# Fitting an antibody Fv to ferrous iron transport protein A

This site on ferrous iron transport protein A poses an awkward chemical problem: lysines and glutamates lie side by side, interspersed with small hydrophobic patches. A binder has to cover the greasy parts without leaving a charge stripped of water and short of a partner.

Target: MKEKLIPLNLLPIGGFARVKELVSEGSARRRMLDLGLITDTKVESLRKSPSGDPIAYEIRGTVIALRSEEASKILVEAIEK

Starting Fv: VH: QVQLQESGPGLVKPSETLSLTCTVSGFSISDLRLHWVRQAPGKGLEWLGVIYLENLTLYNTPFTSRLTISVDTSKNQFSLKLSSVTAADTAVYYCARGSSKALDHWGQGTLVTVSS VL: EIVLTQSPDFQSVTPKEKVTITCRASQSVYNNLHWYQQKPDQSPKLLIKHASTLESGIPSRFSGSGSGTDFTLTINSLEAEDAATYYCQQSFTGRRTFGQGTKLEIK

Structure prediction before any mutation:
Amino acid sequence: MKEKLIPLNLLPIGGFARVKELVSEGSARRRMLDLGLITDTKVESLRKSPSGDPIAYEIRGTVIALRSEEASKILVEAIEK
Amino acid sequence: QVQLQESGPGLVKPSETLSLTCTVSGFSISDLRLHWVRQAPGKGLEWLGVIYLENLTLYNTPFTSRLTISVDTSKNQFSLKLSSVTAADTAVYYCARGSSKALDHWGQGTLVTVSS
Amino acid sequence: EIVLTQSPDFQSVTPKEKVTITCRASQSVYNNLHWYQQKPDQSPKLLIKHASTLESGIPSRFSGSGSGTDFTLTINSLEAEDAATYYCQQSFTGRRTFGQGTKLEIK
């Protein structure tokens, strides 16, 4: 099956996805892994902050805010639920 | 029908820039992971880097200062530039596609020799 | 960097034998381990993805097993055309790495 990757920050609000690739390195990568952003982890885009950035995501039952720069380095495949 | 084909000069002088192009067909270049891998004569495979999106790349650590991978979506091509080459950069260079995390399609490879 | 160490480096094998090649990762890669076959003067070909999933078009005599740090590629009944070099490759980290290769030759 062919994967269609998008940056997480481009997932529409209310959308669901599975993590496919982390592009970040070093401490940023460590942080993303510690948040549970491993391959096939389900993520939901919940809401934007009033300024439009960061965006709140649900990851393994926890709500985490990620700025666009951080989220753009998390590549996901959109899913229905 | 998925095809990848490397092209570029087979001989490059030391200290110059090695420049290769991979032309792809049978898939959209913007939808997939695109890799460069090389193999020195008689040696194993060495991963060089990947490009996901025009501005999103990862390079193998020894090459971060010398390597540039870029994409031209209008031509369905992606390219490799490796600066300041030495004889140690003599290798067969492969482009490859990752429709998953595995490299499922490979080009035929092109030998690049670095010699005065 | 995750180092992948294959064993053996070289093996002379007889047709119809069962052949086992191992790959050990310096840290856990979970199931992010893939196997490739490379025949002389040819490009590598994907055999096994995600430790154990056989790629479409690959003969069923090939199988993969393992997870974490220890992985095995098995050829259950070797055929002459299987003479090649075999590489493991991990994709858990952003920077991929390959094992050093295992060369199989026919006796």

The structures and outcomes below were computed, so treat them as plausible predictions that no experiment has checked.

Numbering is sequential along each chain. Binder residues carry VH or VL, and unprefixed residues belong to the target. Each design was made from and compared with the best so far, which I call the reference.

## CDR-H2 and the target's L5 and P7

The first design carried VH L53P, replacing a leucine that rested against P7. The edit made predicted binding much stronger, and this became the reference. The proline lay against L5, while VH D31 gained a backbone-to-backbone hydrogen bond with L5 and contact with K4. VH L32 reached E3, though VH L56 left L75. Proline restricts the backbone, which probably helped seat the neighbouring CDR-H1.

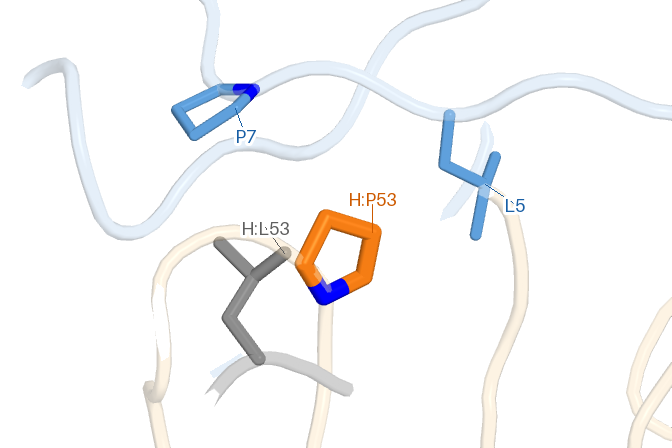
VH L53P beside target L5 and P7, with the old side chain gray, the new one orange and target residues blue. Dashes in these pictures mark polar contacts in a single prediction; the text counts only contacts that most of the models share.

## CDR-L3 and the target's E25

VH S30V with VL R95E changed a serine with no stable target contact and an arginine salt-bridged to E25. If I had to sum up the prediction in a word, it'd be worse. The valine found no partner, and the glutamate only grazed E25. Facing an acid with another acid was the likely cost, although neither edit was tried alone.

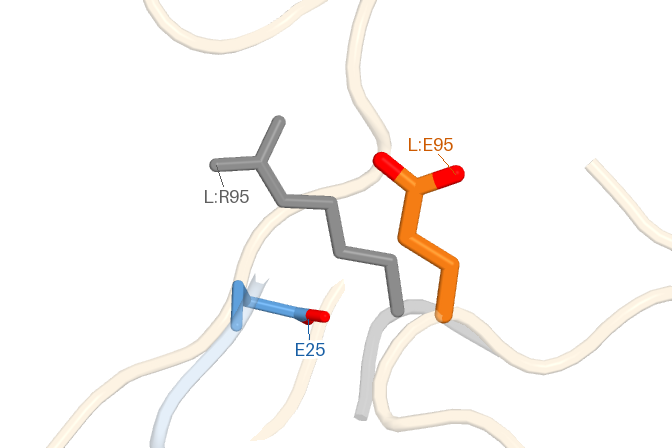
VL R95E beside target E25.

VH S28V with VL R95K replaced another serine without a steady contact and the same E25-bound arginine. The Fv bearing both outperformed the reference in the model and took its place. Lysine preserved the salt bridge, and valine brushed K2. These similar contacts did not explain the gain or show which edit supplied it.

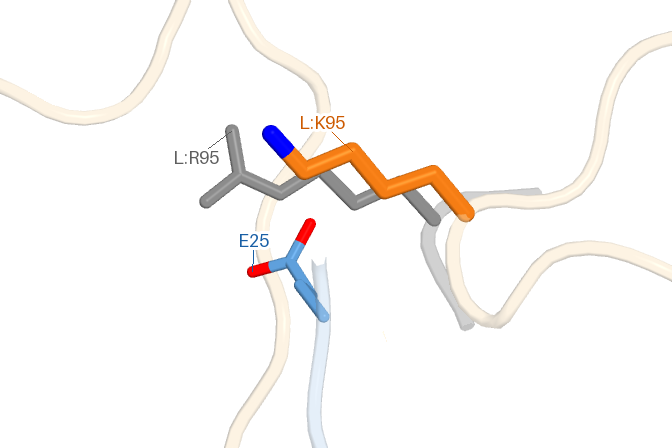
VL R95K beside target E25.

## CDR-H1 and the surrounding loops

VH L32S shrank a leucine that lay against E3. It made modelled binding stronger and was carried forward. The serine touched and hydrogen-bonded to K2, which also gained contact with VH F27, plus a salt bridge and a backbone hydrogen bond from VH D31. A small polar residue apparently let the target's lysine settle into the loop.

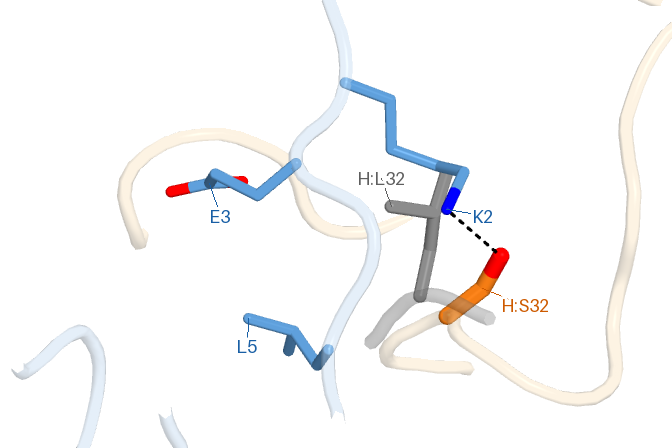
VH L32S with target K2, E3 and L5.

VH E54Y with VL K95Y replaced a glutamate resting on P7 and L10 and the lysine paired with E25. In a word, the computed result was worse. The VH tyrosine added contact with I6, while the VL tyrosine touched E25 without a salt bridge. K2 also lost its links to VH F27 and VH D31. The added packing may have been too little to repay the lost charge pairs.

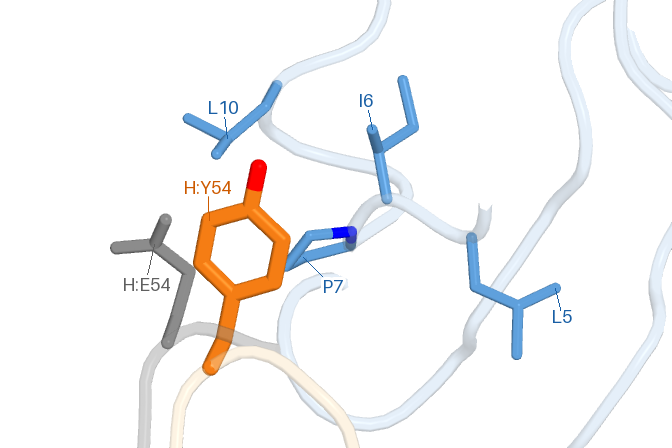
VH E54Y with target L5, I6, P7 and L10.

Next came VH R33G with VL G94M. The arginine had formed salt bridges with E3 and E21, touched L5 and hydrogen-bonded to the K20 backbone; the VL glycine had skimmed R29. This design was predicted to fall far short of the reference. It could not be placed reliably on the target, so contacts offered no explanation. A new glycine might have loosened CDR-H1, or methionine might have crowded CDR-L3.

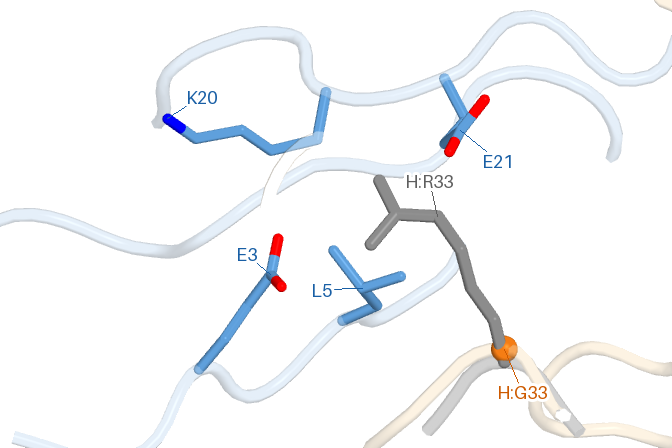
VH R33G with target E3, L5, K20 and E21.

VH D31I/S32L replaced the aspartate that engaged K2, K4 and L5 and the serine that hydrogen-bonded to K2. The pair made expected binding much weaker. Isoleucine kept the K4 contact and L5 backbone bond, but neither new residue held K2, and leucine merely grazed E3. Hydrocarbon side chains presumably left the lysine's charged tip without a suitable home.

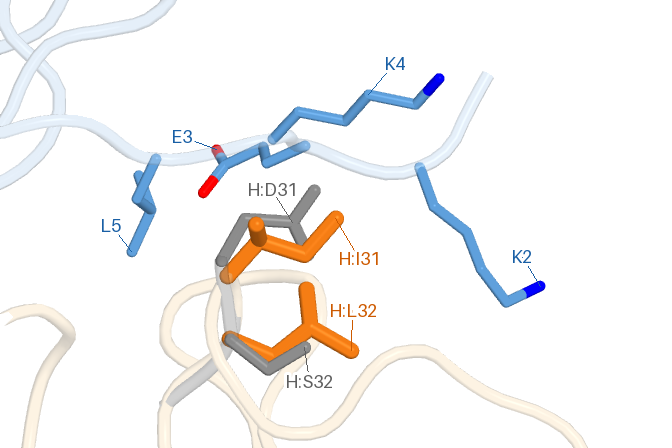
VH D31I/S32L with target K2, E3, K4 and L5.

## Where CDR-H3 meets CDR-H1

VH G98T added a branched side chain to a glycine that had scarcely reached K2. My short verdict on the prediction would be much worse. Threonine made no lasting target contact, and K2 lost VH F27 and VH D31, although CDR-L3 gained backbone hydrogen bonds to E25. I suspect the extra bulk shifted how the loops sat.

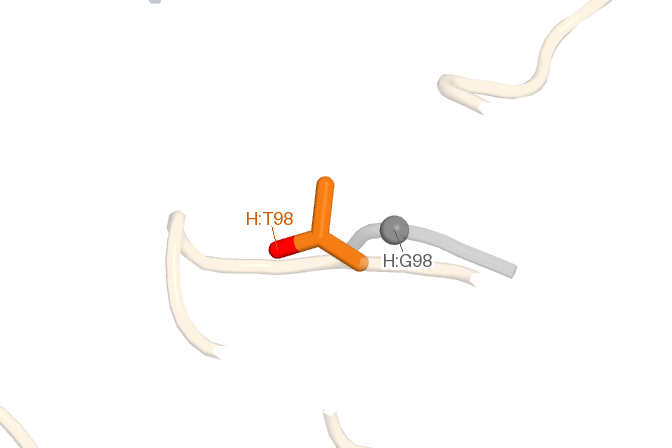
VH G98T, with no target residue near enough to be drawn.

VH V28S/R33A restored serine in place of a valine that brushed K2, and trimmed the arginine that engaged E3, L5, K20 and E21. The resulting Fv beat the reference in the model and replaced it. Serine still brushed K2, alanine only skimmed L5 and E21, and VH F27 lost its K2 contact.

Those changes did not explain the gain, and neither edit was isolated. Burying an arginine costs hydration, however, and E21 already had a partner in VL R96, so the deleted salt bridges may have been worth less than they looked.

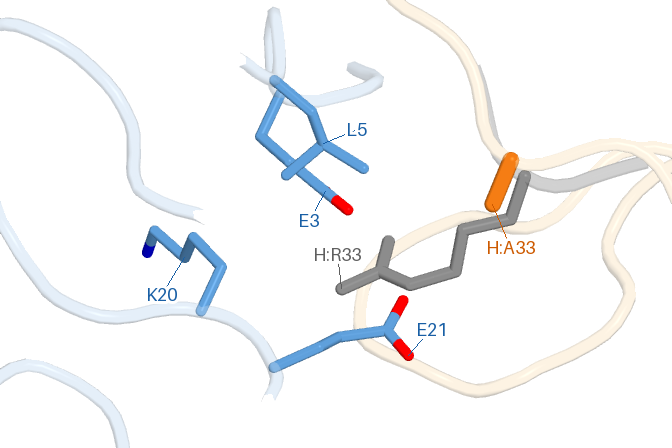
VH R33A with target E3, L5, K20 and E21.

VH G98A with VL G94D changed two glycines, the first lightly touching K2 and the second L22 and R29. Together they made predicted binding much weaker, and no dependable bound arrangement emerged. Either position might need glycine's small size or backbone freedom, and the aspartate might also have been repelled by nearby E25.

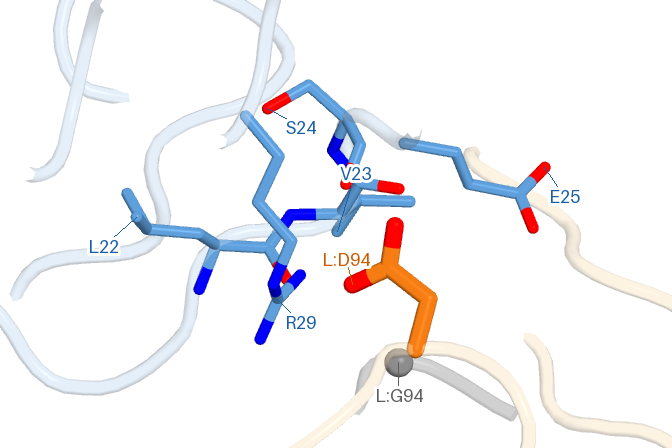
VL G94D laid onto the earlier design's pose, with target L22, V23, S24, E25 and R29.

## The heavy-chain loops along K2, E3 and E21

VH D31G removed the side chain that paired with K2 and leaned on K4. The modelled outcome, in a word, was worse. Glycine retained only the L5 backbone bond, and VH S32 and VH S99 also let go of K2. The aspartate seemed to hold that lysine in place for its neighbours.

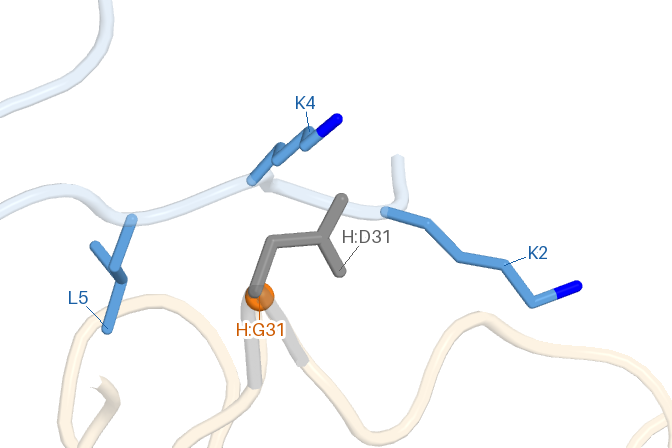
VH D31G with target K2, K4 and L5.

VH Y52R replaced a tyrosine that hydrogen-bonded to E21 and lay across E21, V23 and L75. The Fv bearing it underperformed the reference by a wide computed margin and had no trustworthy placement. Arginine could in principle pair with E21, but it probably could not replace an aromatic ring on that hydrophobic patch.

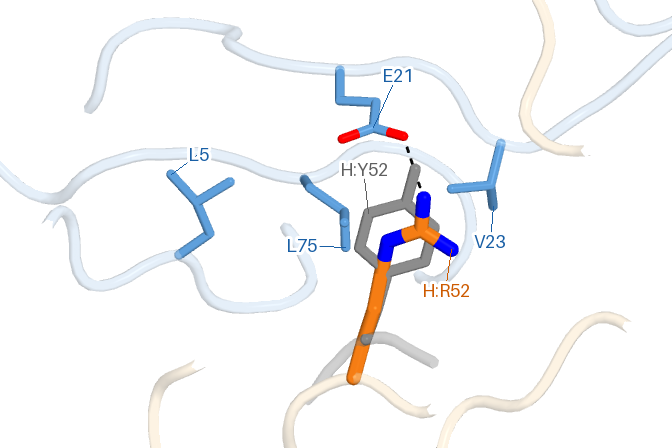
VH Y52R with target L5, E21, V23 and L75.

VH S100T added a methyl group to a serine that hydrogen-bonded to E3 through both backbone and side chain. This made modelled binding much weaker. Only the backbone bond survived, and K2 lost its polar links to VH D31 and VH S32. Branching may have turned the hydroxyl away and disturbed the target's N-terminal stretch.

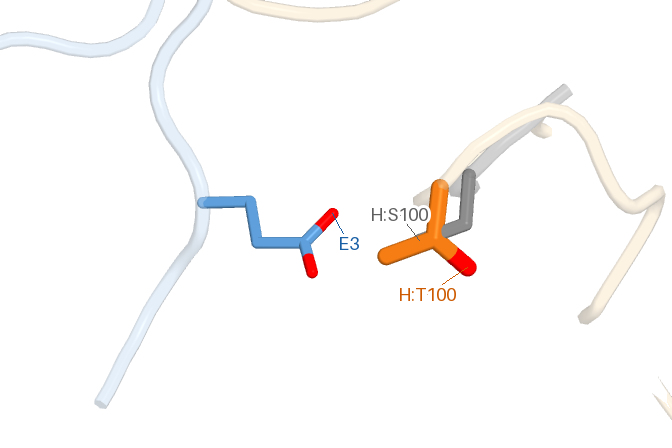
VH S100T beside target E3.

VH D31E/S99R lengthened the acid paired with K2 and replaced a serine touching the same lysine. Summed up briefly, the prediction was much worse. Glutamate kept the K4 and L5 contacts but missed K2, arginine lay against E3, and VH S32 and VH R97 lost K2 as well. The longer acid may have fitted poorly, or the added positive charge may have displaced the lysine.

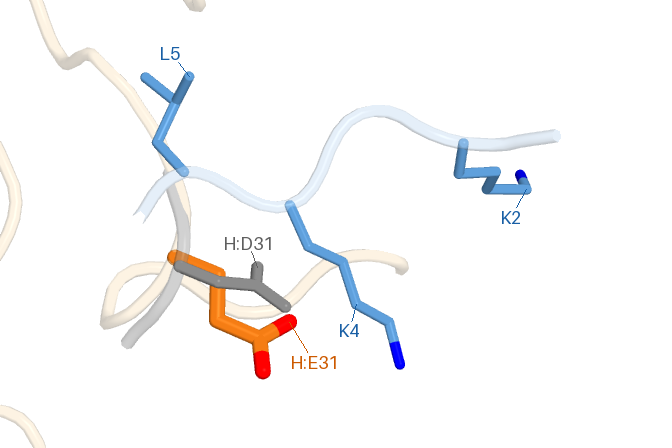
VH D31E with target K2, K4 and L5.

VH S100D put an acid in place of the serine bonded to E3. This design trailed the reference in predicted binding. Aspartate kept the backbone bond and gained a salt bridge to K20, but sat close to the negative charge of E3, while VH S32 and VH S99 stopped packing against K2. Repulsion and the missing hydroxyl plausibly outweighed the new pairing.

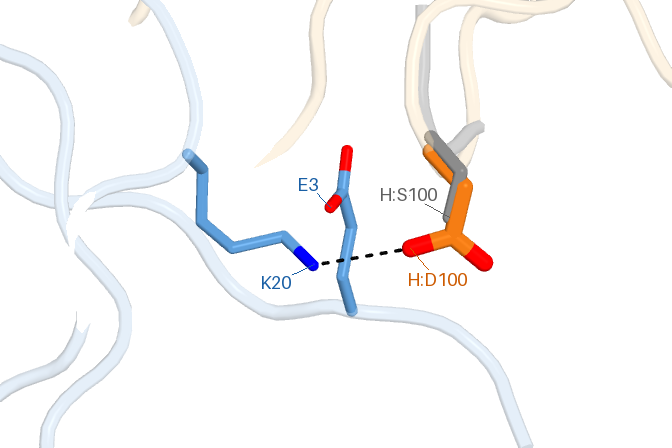
VH S100D with target E3 and K20.

VH S99V/S100D changed the adjacent serines that contacted K2 and E3, respectively. The edits made expected binding weaker. Aspartate again paired with K20 while lying near E3, valine only skimmed E3, and K2 lost its polar bonds to VH D31 and VH S32. The same charge conflict probably applied, and valine did not rescue it.

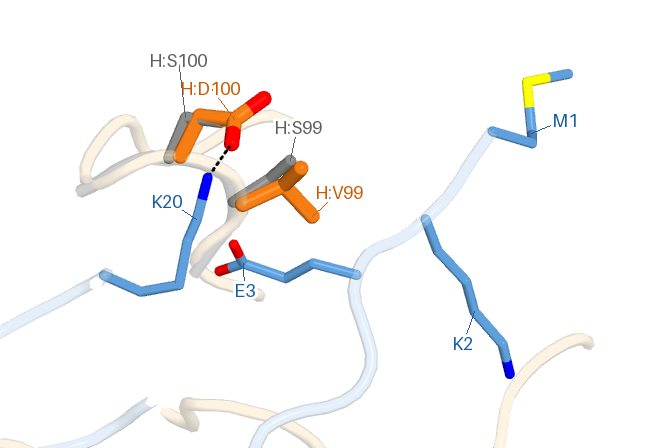
VH S99V/S100D with target M1, K2, E3 and K20.

VH D31L exchanged the aspartate contacting K2, K4 and L5 for a similarly shaped, uncharged residue. My one word for the computed result would be worse. Leucine retained the K4 contact and L5 backbone bond. K2 found the backbone of VH G26 but lost its salt bridge and its contacts with VH S32 and VH R97, suggesting that shape could not substitute for the carboxylate.

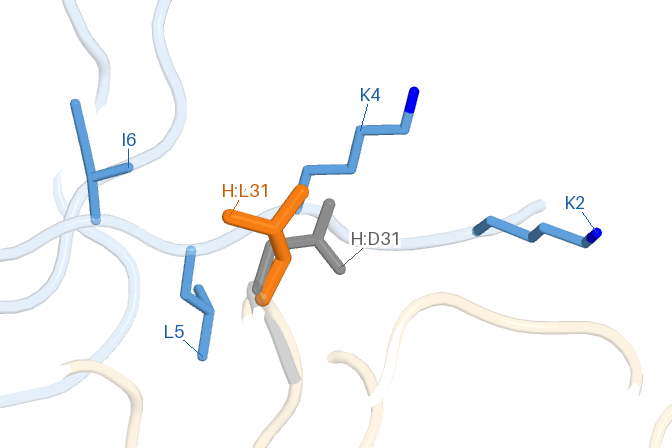
VH D31L with target K2, K4, L5 and I6.

## The whole interface

The best design overall was the reference established by VH V28S/R33A. It differed from the start by VH L32S/R33A/L53P and VL R95K, had a confidently modelled interface, and was predicted to bind far better.

Final Fv: VH: QVQLQESGPGLVKPSETLSLTCTVSGFSISDSALHWVRQAPGKGLEWLGVIYPENLTLYNTPFTSRLTISVDTSKNQFSLKLSSVTAADTAVYYCARGSSKALDHWGQGTLVTVSS VL: EIVLTQSPDFQSVTPKEKVTITCRASQSVYNNLHWYQQKPDQSPKLLIKHASTLESGIPSRFSGSGSGTDFTLTINSLEAEDAATYYCQQSFTGKRTFGQGTKLEIK

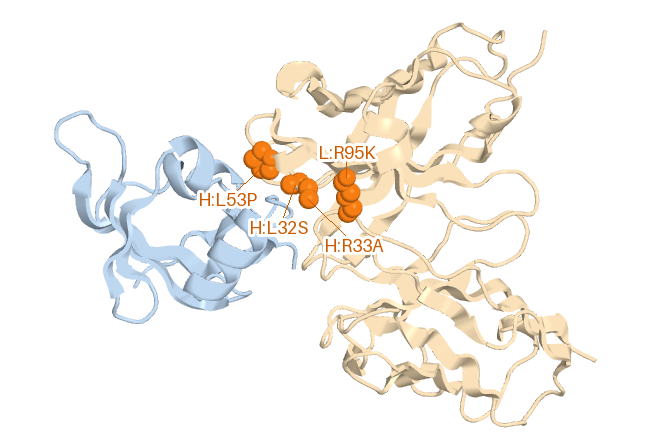
The final complex, with the target pale blue, the binder pale orange and side chains that differ from the start as orange spheres.

The predictions favored a compact polar cradle for the target's N-terminal stretch: aspartate at VH 31 and serine at VH 32 for K2, and serine at VH 100 for E3. Proline at VH 53 suited L5, while tyrosine at VH 52 covered V23 and L75 and bonded to E21. The preferred design also met E25 with lysine at VL 95 and E21 with arginine at VL 96, and needed only alanine at VH 33.

The predictions argued against hydrophobic residues at VH 31 and VH 32, arginine at VH 52, threonine at VH 100, and acids facing E3 or E25. They also favored keeping glycine at VH 98 and, on evidence from paired edits only, glycine at VL 94 and serine at VH 99. New contacts elsewhere did not compensate in designs that loosened the hold on K2.